# Mutating a minibinder against a carboxypeptidase regulatory-like domain

The target is a carboxypeptidase regulatory-like domain-containing protein from Planctomycetaceae, and the sequence used here may represent one domain of it. Its binding site consists mostly of loops, with some strand and helix residues.

Target sequence: MFIRKNLVFVLMTLCGLSIGCSQSDTEPAFFADLVIVNGKVTIDGNPVSGATVNFIPADLSQSGGIGTGVTVITGDYDLITPQPGSLESQPKGIVPGSYKVTITKLQMPDGSPVPEGTDDAMAMAMNAREAIPEKYSDPEKTELLVEVDHTSPFVQNFELKRE

Starting minibinder, 74 residues: SELEEVLEELRELKRRYVEAPDDPEVEEEVAERIDEIVEEYGGRLPLPPAIPPRNSRRYGRKGFILMILALFPQ

The binder's first helix lies against target L60, S61 and P84, a loop reaches target D120 and E130, and the third helix meets target I66, P139 and E140. Each candidate adds mutations to the incumbent, the best design so far, and is compared with it. All structures and binding outcomes described here are computational estimates, and none has been measured.

## V18S and S56Y

Binder V18, in the first helix, rests against target L60 and S61, while loop residue S56 only grazes target M124. The pair is predicted to be very harmful, and no reliable bound arrangement emerges. Serine may give up nonpolar contact with the target's leucine, or tyrosine may crowd the loop.

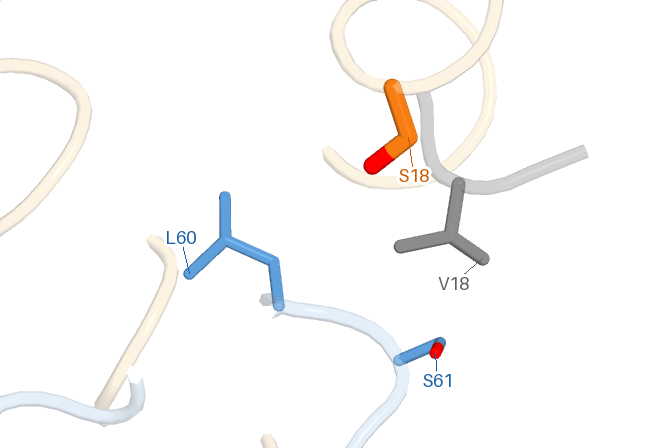
V18S beside target L60 and S61, with the old side chain in gray, the new one in orange and target residues in blue. In every panel, a dashed line is a polar contact in that particular model; a bond that most other predictions lack is treated as absent in the text.

## R58E and A70D

Binder loop residue R58 forms salt bridges with target D120 and E130, hydrogen bonds to target T104 and lies against target L106 and M124. In the third helix, A70 shares a backbone hydrogen bond with target I66. These mutations are predicted to be severely harmful, leaving the binder's placement uncertain. Glutamate probably repels the arginine's acidic partners, and aspartate may bury a charge in nonpolar surroundings.

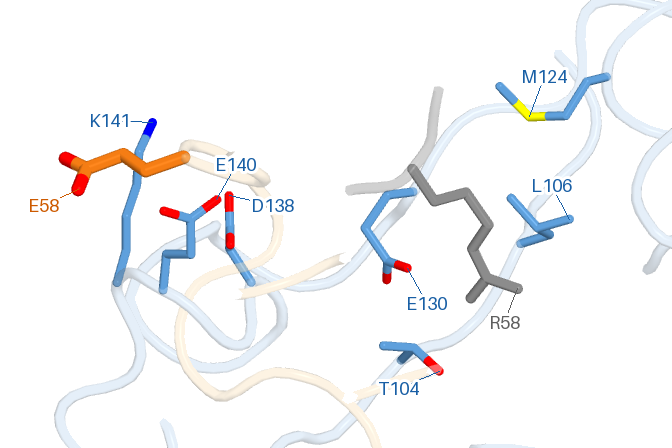
R58E, laid onto the earlier design's pose, with target residues including T104, L106, M124 and E130.

## K62R and A70V

Both positions belong to the binder's third helix, where K62 touches target E140 and A70 bonds to the backbone of target I66. The predicted effect is strongly harmful, with no convincing complex. Since arginine preserves the charge, a plausible explanation is that branched valine fits poorly so near the target, although the two mutations are not separated.

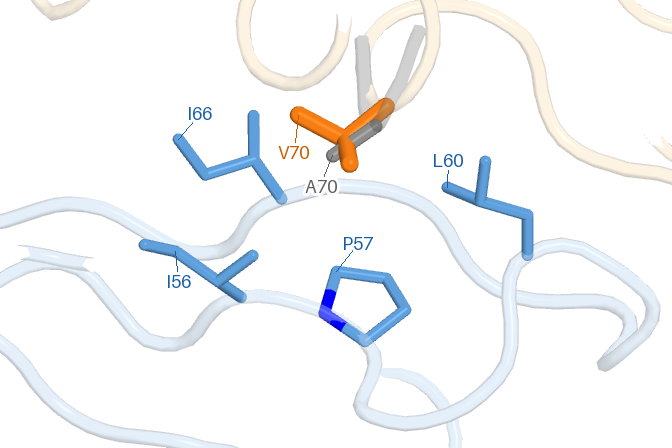
A70V among target I56, P57, L60 and I66.

## G60H and F72V

In the binder's loops, G60 brushes target E140 and F72 rests on target P84. Replacing them is predicted to be very harmful, and the candidate cannot be placed with confidence. The loop may need glycine's backbone freedom, or valine may be too short to cover the proline.

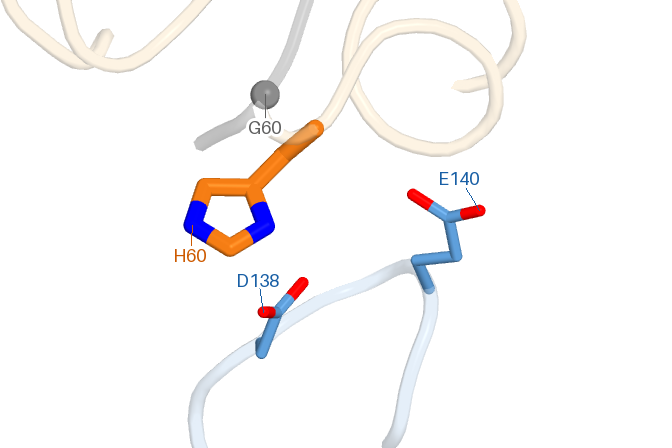
G60H near target D138 and E140.

## P46R and P49R

These prolines lie in the loop after the binder's second helix. P46 scarcely meets target G85, and P49 has no consistent partner. The double mutation is predicted to be helpful, and this candidate becomes the incumbent.

R46 now lies against target L87, whereas R49 still lacks a steady contact. Binder L45 gains a backbone hydrogen bond with target G85, and binder S56 settles against target D120 and A121. Removing the prolines may let the loop follow the target more closely, but neither mutation can be credited alone.

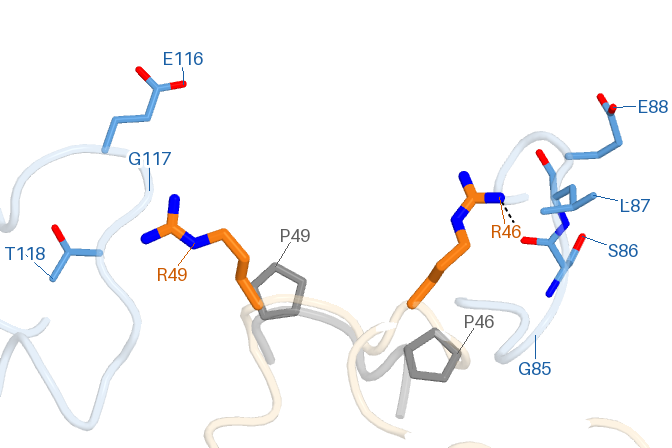
P46R and P49R with target G85 to E88 and E116 to T118.

## L3E and A50R

Binder L3, in the first helix, lightly touches target G85, and loop residue A50 skims target strand residues T52, N54 and T68. Together the mutations are predicted to be highly harmful. E3 finds no lasting partner, and R50 leans on target T52. Binder R49 reaches target G117 and binder K62 gains a backbone hydrogen bond to target E140, but binder S56 leaves target D120 and A121. Accommodating arginine may distort the loop at a cost the new contacts do not repay.

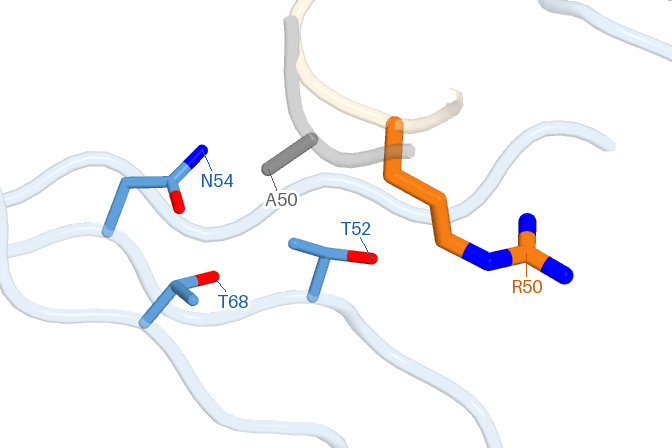
A50R facing target T52, N54 and T68.

## R58Q and Q74L

In the incumbent, R58 pairs with target D120 and E130 and touches target L106, while terminal Q74 lies against target S61. This candidate's mutations are predicted to be harmful. Q58 contacts target E130 without a salt bridge, L74 hardly reaches target S61, and binder P73 loses target F30 and G64. Lost charge pairing is a likely cause, consistent with the R58E candidate, though the loosened tail may contribute.

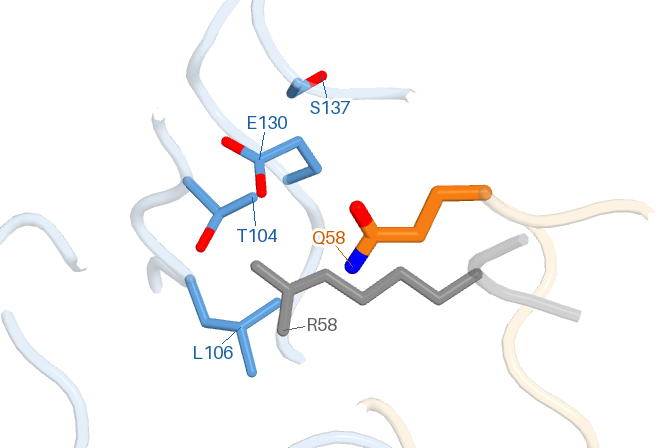
R58Q, with the old binder laid onto the new pose, beside target T104, L106, E130 and S137.

## R46E and L71N

Binder R46 contacts target L87, and third-helix L71 nestles against target I66, P82 and P84. The combination is predicted to be harmful. E46 lies along target G85 to L87 and hydrogen bonds to the backbone of target S86 and L87, but N71 only grazes target I66 and P84. Binder M67 also loses target I66, and binder S56 loses target D120 and A121. The weakened nonpolar patch probably outweighs the added hydrogen bonds.

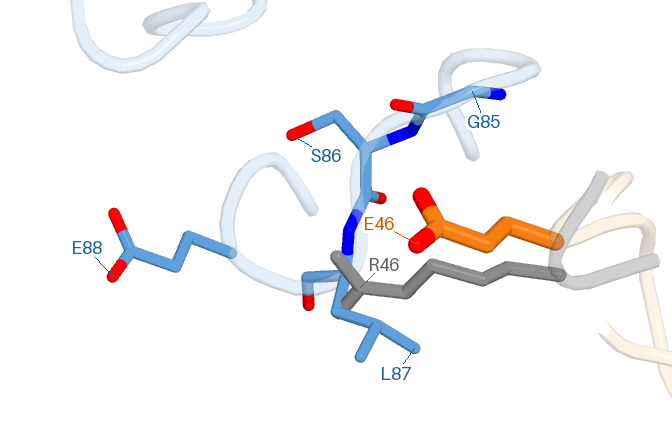
R46E alongside target G85, S86, L87 and E88.

## L45Q and R46K

L45, in the binder's second helix, shares a backbone hydrogen bond with target G85, and neighbouring R46 rests on target L87. Changing both is predicted to be harmful. Neither new residue keeps a steady contact, and the binder shifts, so that its P48 trades target P82 for P84 and its S56 leaves target D120 and A121. Lysine retains the positive charge, which suggests that charge alone does not hold this segment in place.

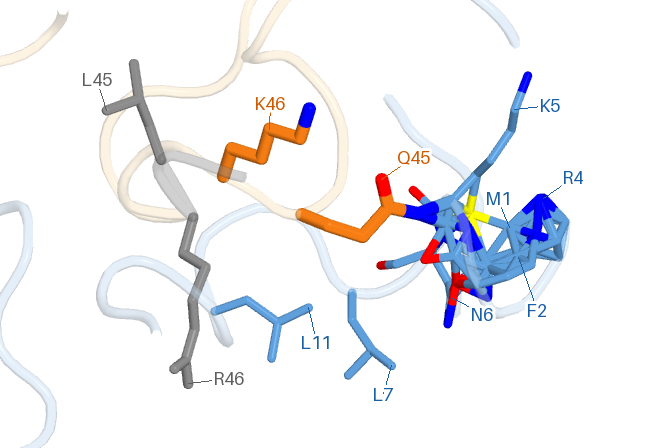
L45Q and R46K, with the old binder laid onto the new pose, and target residues including M1, F2, R4 and L7.

## P52T and L66V

Binder loop residue P52 sits against target D120, and third-helix L66 against target L60. These mutations are predicted to be very helpful, and they join P46R and P49R in the incumbent.

Both new side chains make only glancing contact, binder T52 with target D120 and binder V66 with target I56 and L60. The gains appear elsewhere, as binder L47, I51 and R58 meet target P84, T68 and M124, respectively. Meanwhile, target L60 loses its hydrogen bond from binder K14 and its contact with binder V18, and binder S56 leaves target D120. A freer loop and a smaller helix residue may let the binder seat better, but their separate contributions are unknown.

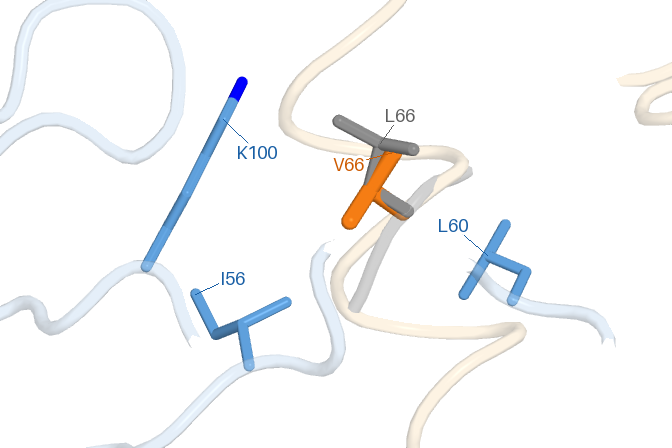
L66V near target I56, L60 and K100.

## Y59Q and A70P

In the binder, loop residue Y59 covers target P139, and A70 bonds to the backbone of target I66. A strongly harmful effect is predicted. Q59 merely brushes target D138 to E140, while P70 touches target P57, L60 and I66 without the hydrogen bond. Binder V18 regains target L60, but binder R58 loses its salt bridges and its contact with target L106. Proline lacks an amide hydrogen and may distort the helix, and removing the tyrosine may unsettle the adjacent arginine.

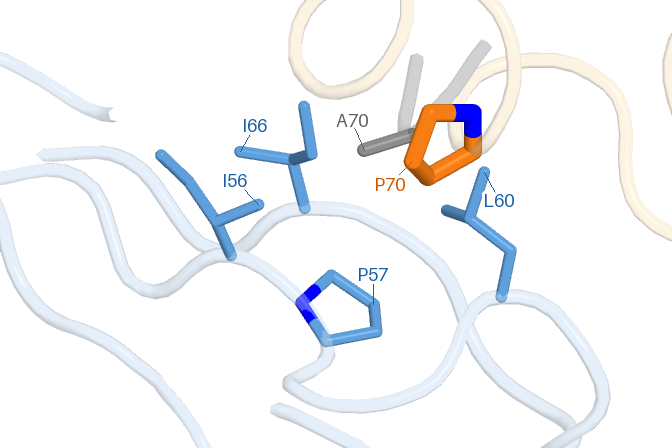
A70P with target I56, P57, L60 and I66.

## Y17M and L71F

Y17, in the binder's first helix, lies on target L60, and L71 now contacts target I66. The pair is predicted to be severely harmful and yields no dependable pose. Both replacements are nonpolar, so side-chain shape probably matters at one or both positions.

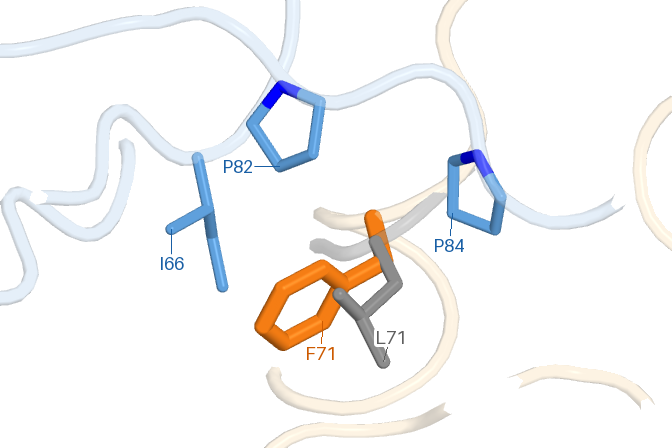
L71F beside target I66, P82 and P84.

## R46Y and I51M

Within the incumbent's loop, R46 hydrogen bonds to the backbone of target S86, and I51 rests on target T68. Mutating them is predicted to be very harmful. Y46 spreads over target G85 to L87 without that bond, and M51 meets target I66 instead. Binder L47 leaves target P84, although the first helix recovers contacts with target L60 and P84. This partly reverses the rearrangement seen with P52T and L66V, suggesting that the loop's seating matters more than those helix contacts.

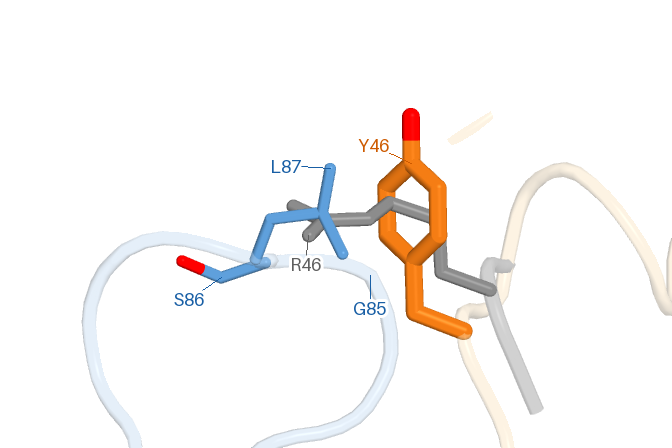
R46Y along target G85, S86 and L87.

## L45Y and A70I

Binder helix residues L45 and A70 make backbone hydrogen bonds with target G85 and I66, respectively. The replacements are predicted to be highly harmful, and no trustworthy complex results. Added bulk may prevent the backbones from approaching, as is also plausible for the A70V candidate.

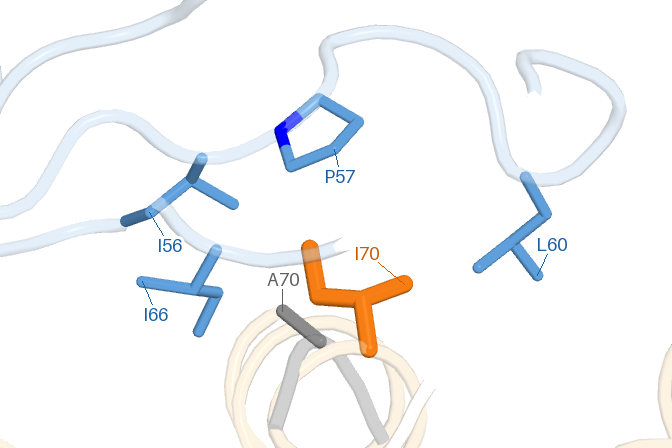
A70I amid target I56, P57, L60 and I66.

## V66R and L71W

On the binder's third helix, V66 grazes target I56 and L60, and L71 touches target I66. This combination is predicted to be very harmful. R66 contacts target L60 and hydrogen bonds to the backbone of target P57 and A58, but approaches the like charge of target K100. W71 covers target I66, P82 and P84.

Other gains include a salt bridge from binder R49 to target D120, yet binder L47, P48 and I51 lose target P84, P82 and T68, respectively. Charge repulsion and displacement of the loop by bulkier side chains are both plausible costs.

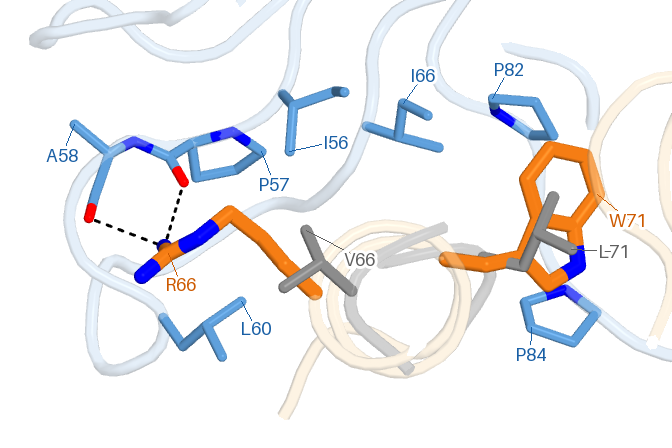
L71W and V66R with target I56, P57, A58, L60, I66, P82 and P84.

## R49N and L71I

In the incumbent, loop residue R49 lies against target D119 and shares a backbone hydrogen bond with target D120, while L71 meets target I66. The change is predicted to be strongly harmful. N49 has no stable contact, and I71 touches target I66 and P84. Binder L7 and Q74 regain target P84 and S61, respectively, but binder I51 leaves target T68. Detachment from the acidic stretch is a likely cause, although branched isoleucine may also suit the helix less well.

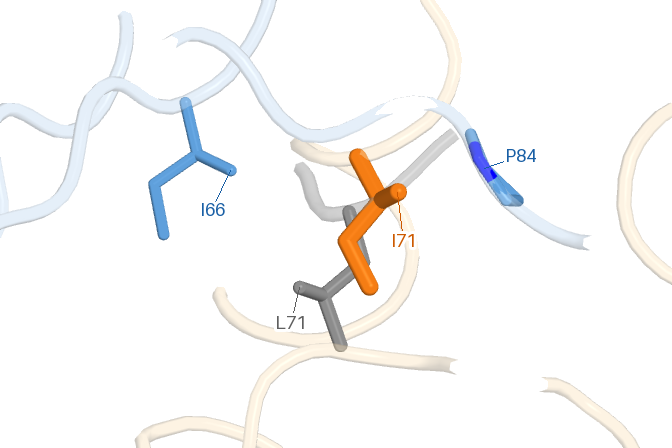
L71I next to target I66 and P84.

## The design with P46R, P49R, P52T and L66V

The best design overall carries these four mutations, and its predicted interface is confident and far better than that of the starting minibinder.

Final sequence: SELEEVLEELRELKRRYVEAPDDPEVEEEVAERIDEIVEEYGGRLRLPRAITPRNSRRYGRKGFIVMILALFPQ

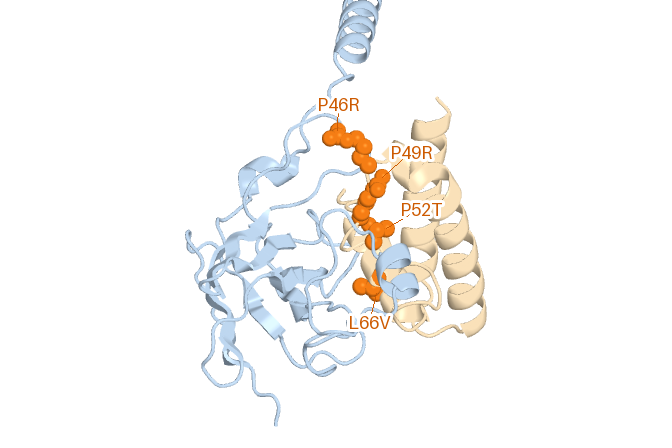
The whole final complex, with the target in pale blue, the binder in pale orange and side chains that differ from the start as orange spheres.

Because the mutations come in pairs, preferences at single positions remain inferences. The predictions favor a binder whose residues 45 to 51 follow the target closely. Binder L45 and R46 hydrogen bond to the backbone of target G85 and S86, while nonpolar L47, P48 and I51 cover target P84, P82 and T68. The target's acidic patch of D119, D120 and E130 suits arginine at binder positions 49 and 58, the latter supplying salt bridges.

Elsewhere, the predictions favor aromatic or aliphatic side chains on nonpolar surfaces: binder Y17 and L69 on target L60, binder Y59 and M67 on target P139, binder M67 and L71 on target I66, and binder F72 on target P84. They also favor threonine at binder position 52 together with valine at 66, and retaining alanine at 70, whose backbone bonds to target I66.

The changes they disfavor are replacing that alanine with a larger residue or proline, removing the positive charge at binder position 58, exchanging binder L71 even for another hydrophobic residue, and placing a positive charge near target K100. Extra local contacts bring no predicted benefit in these candidates when the binder's loop loses its own hold on the target.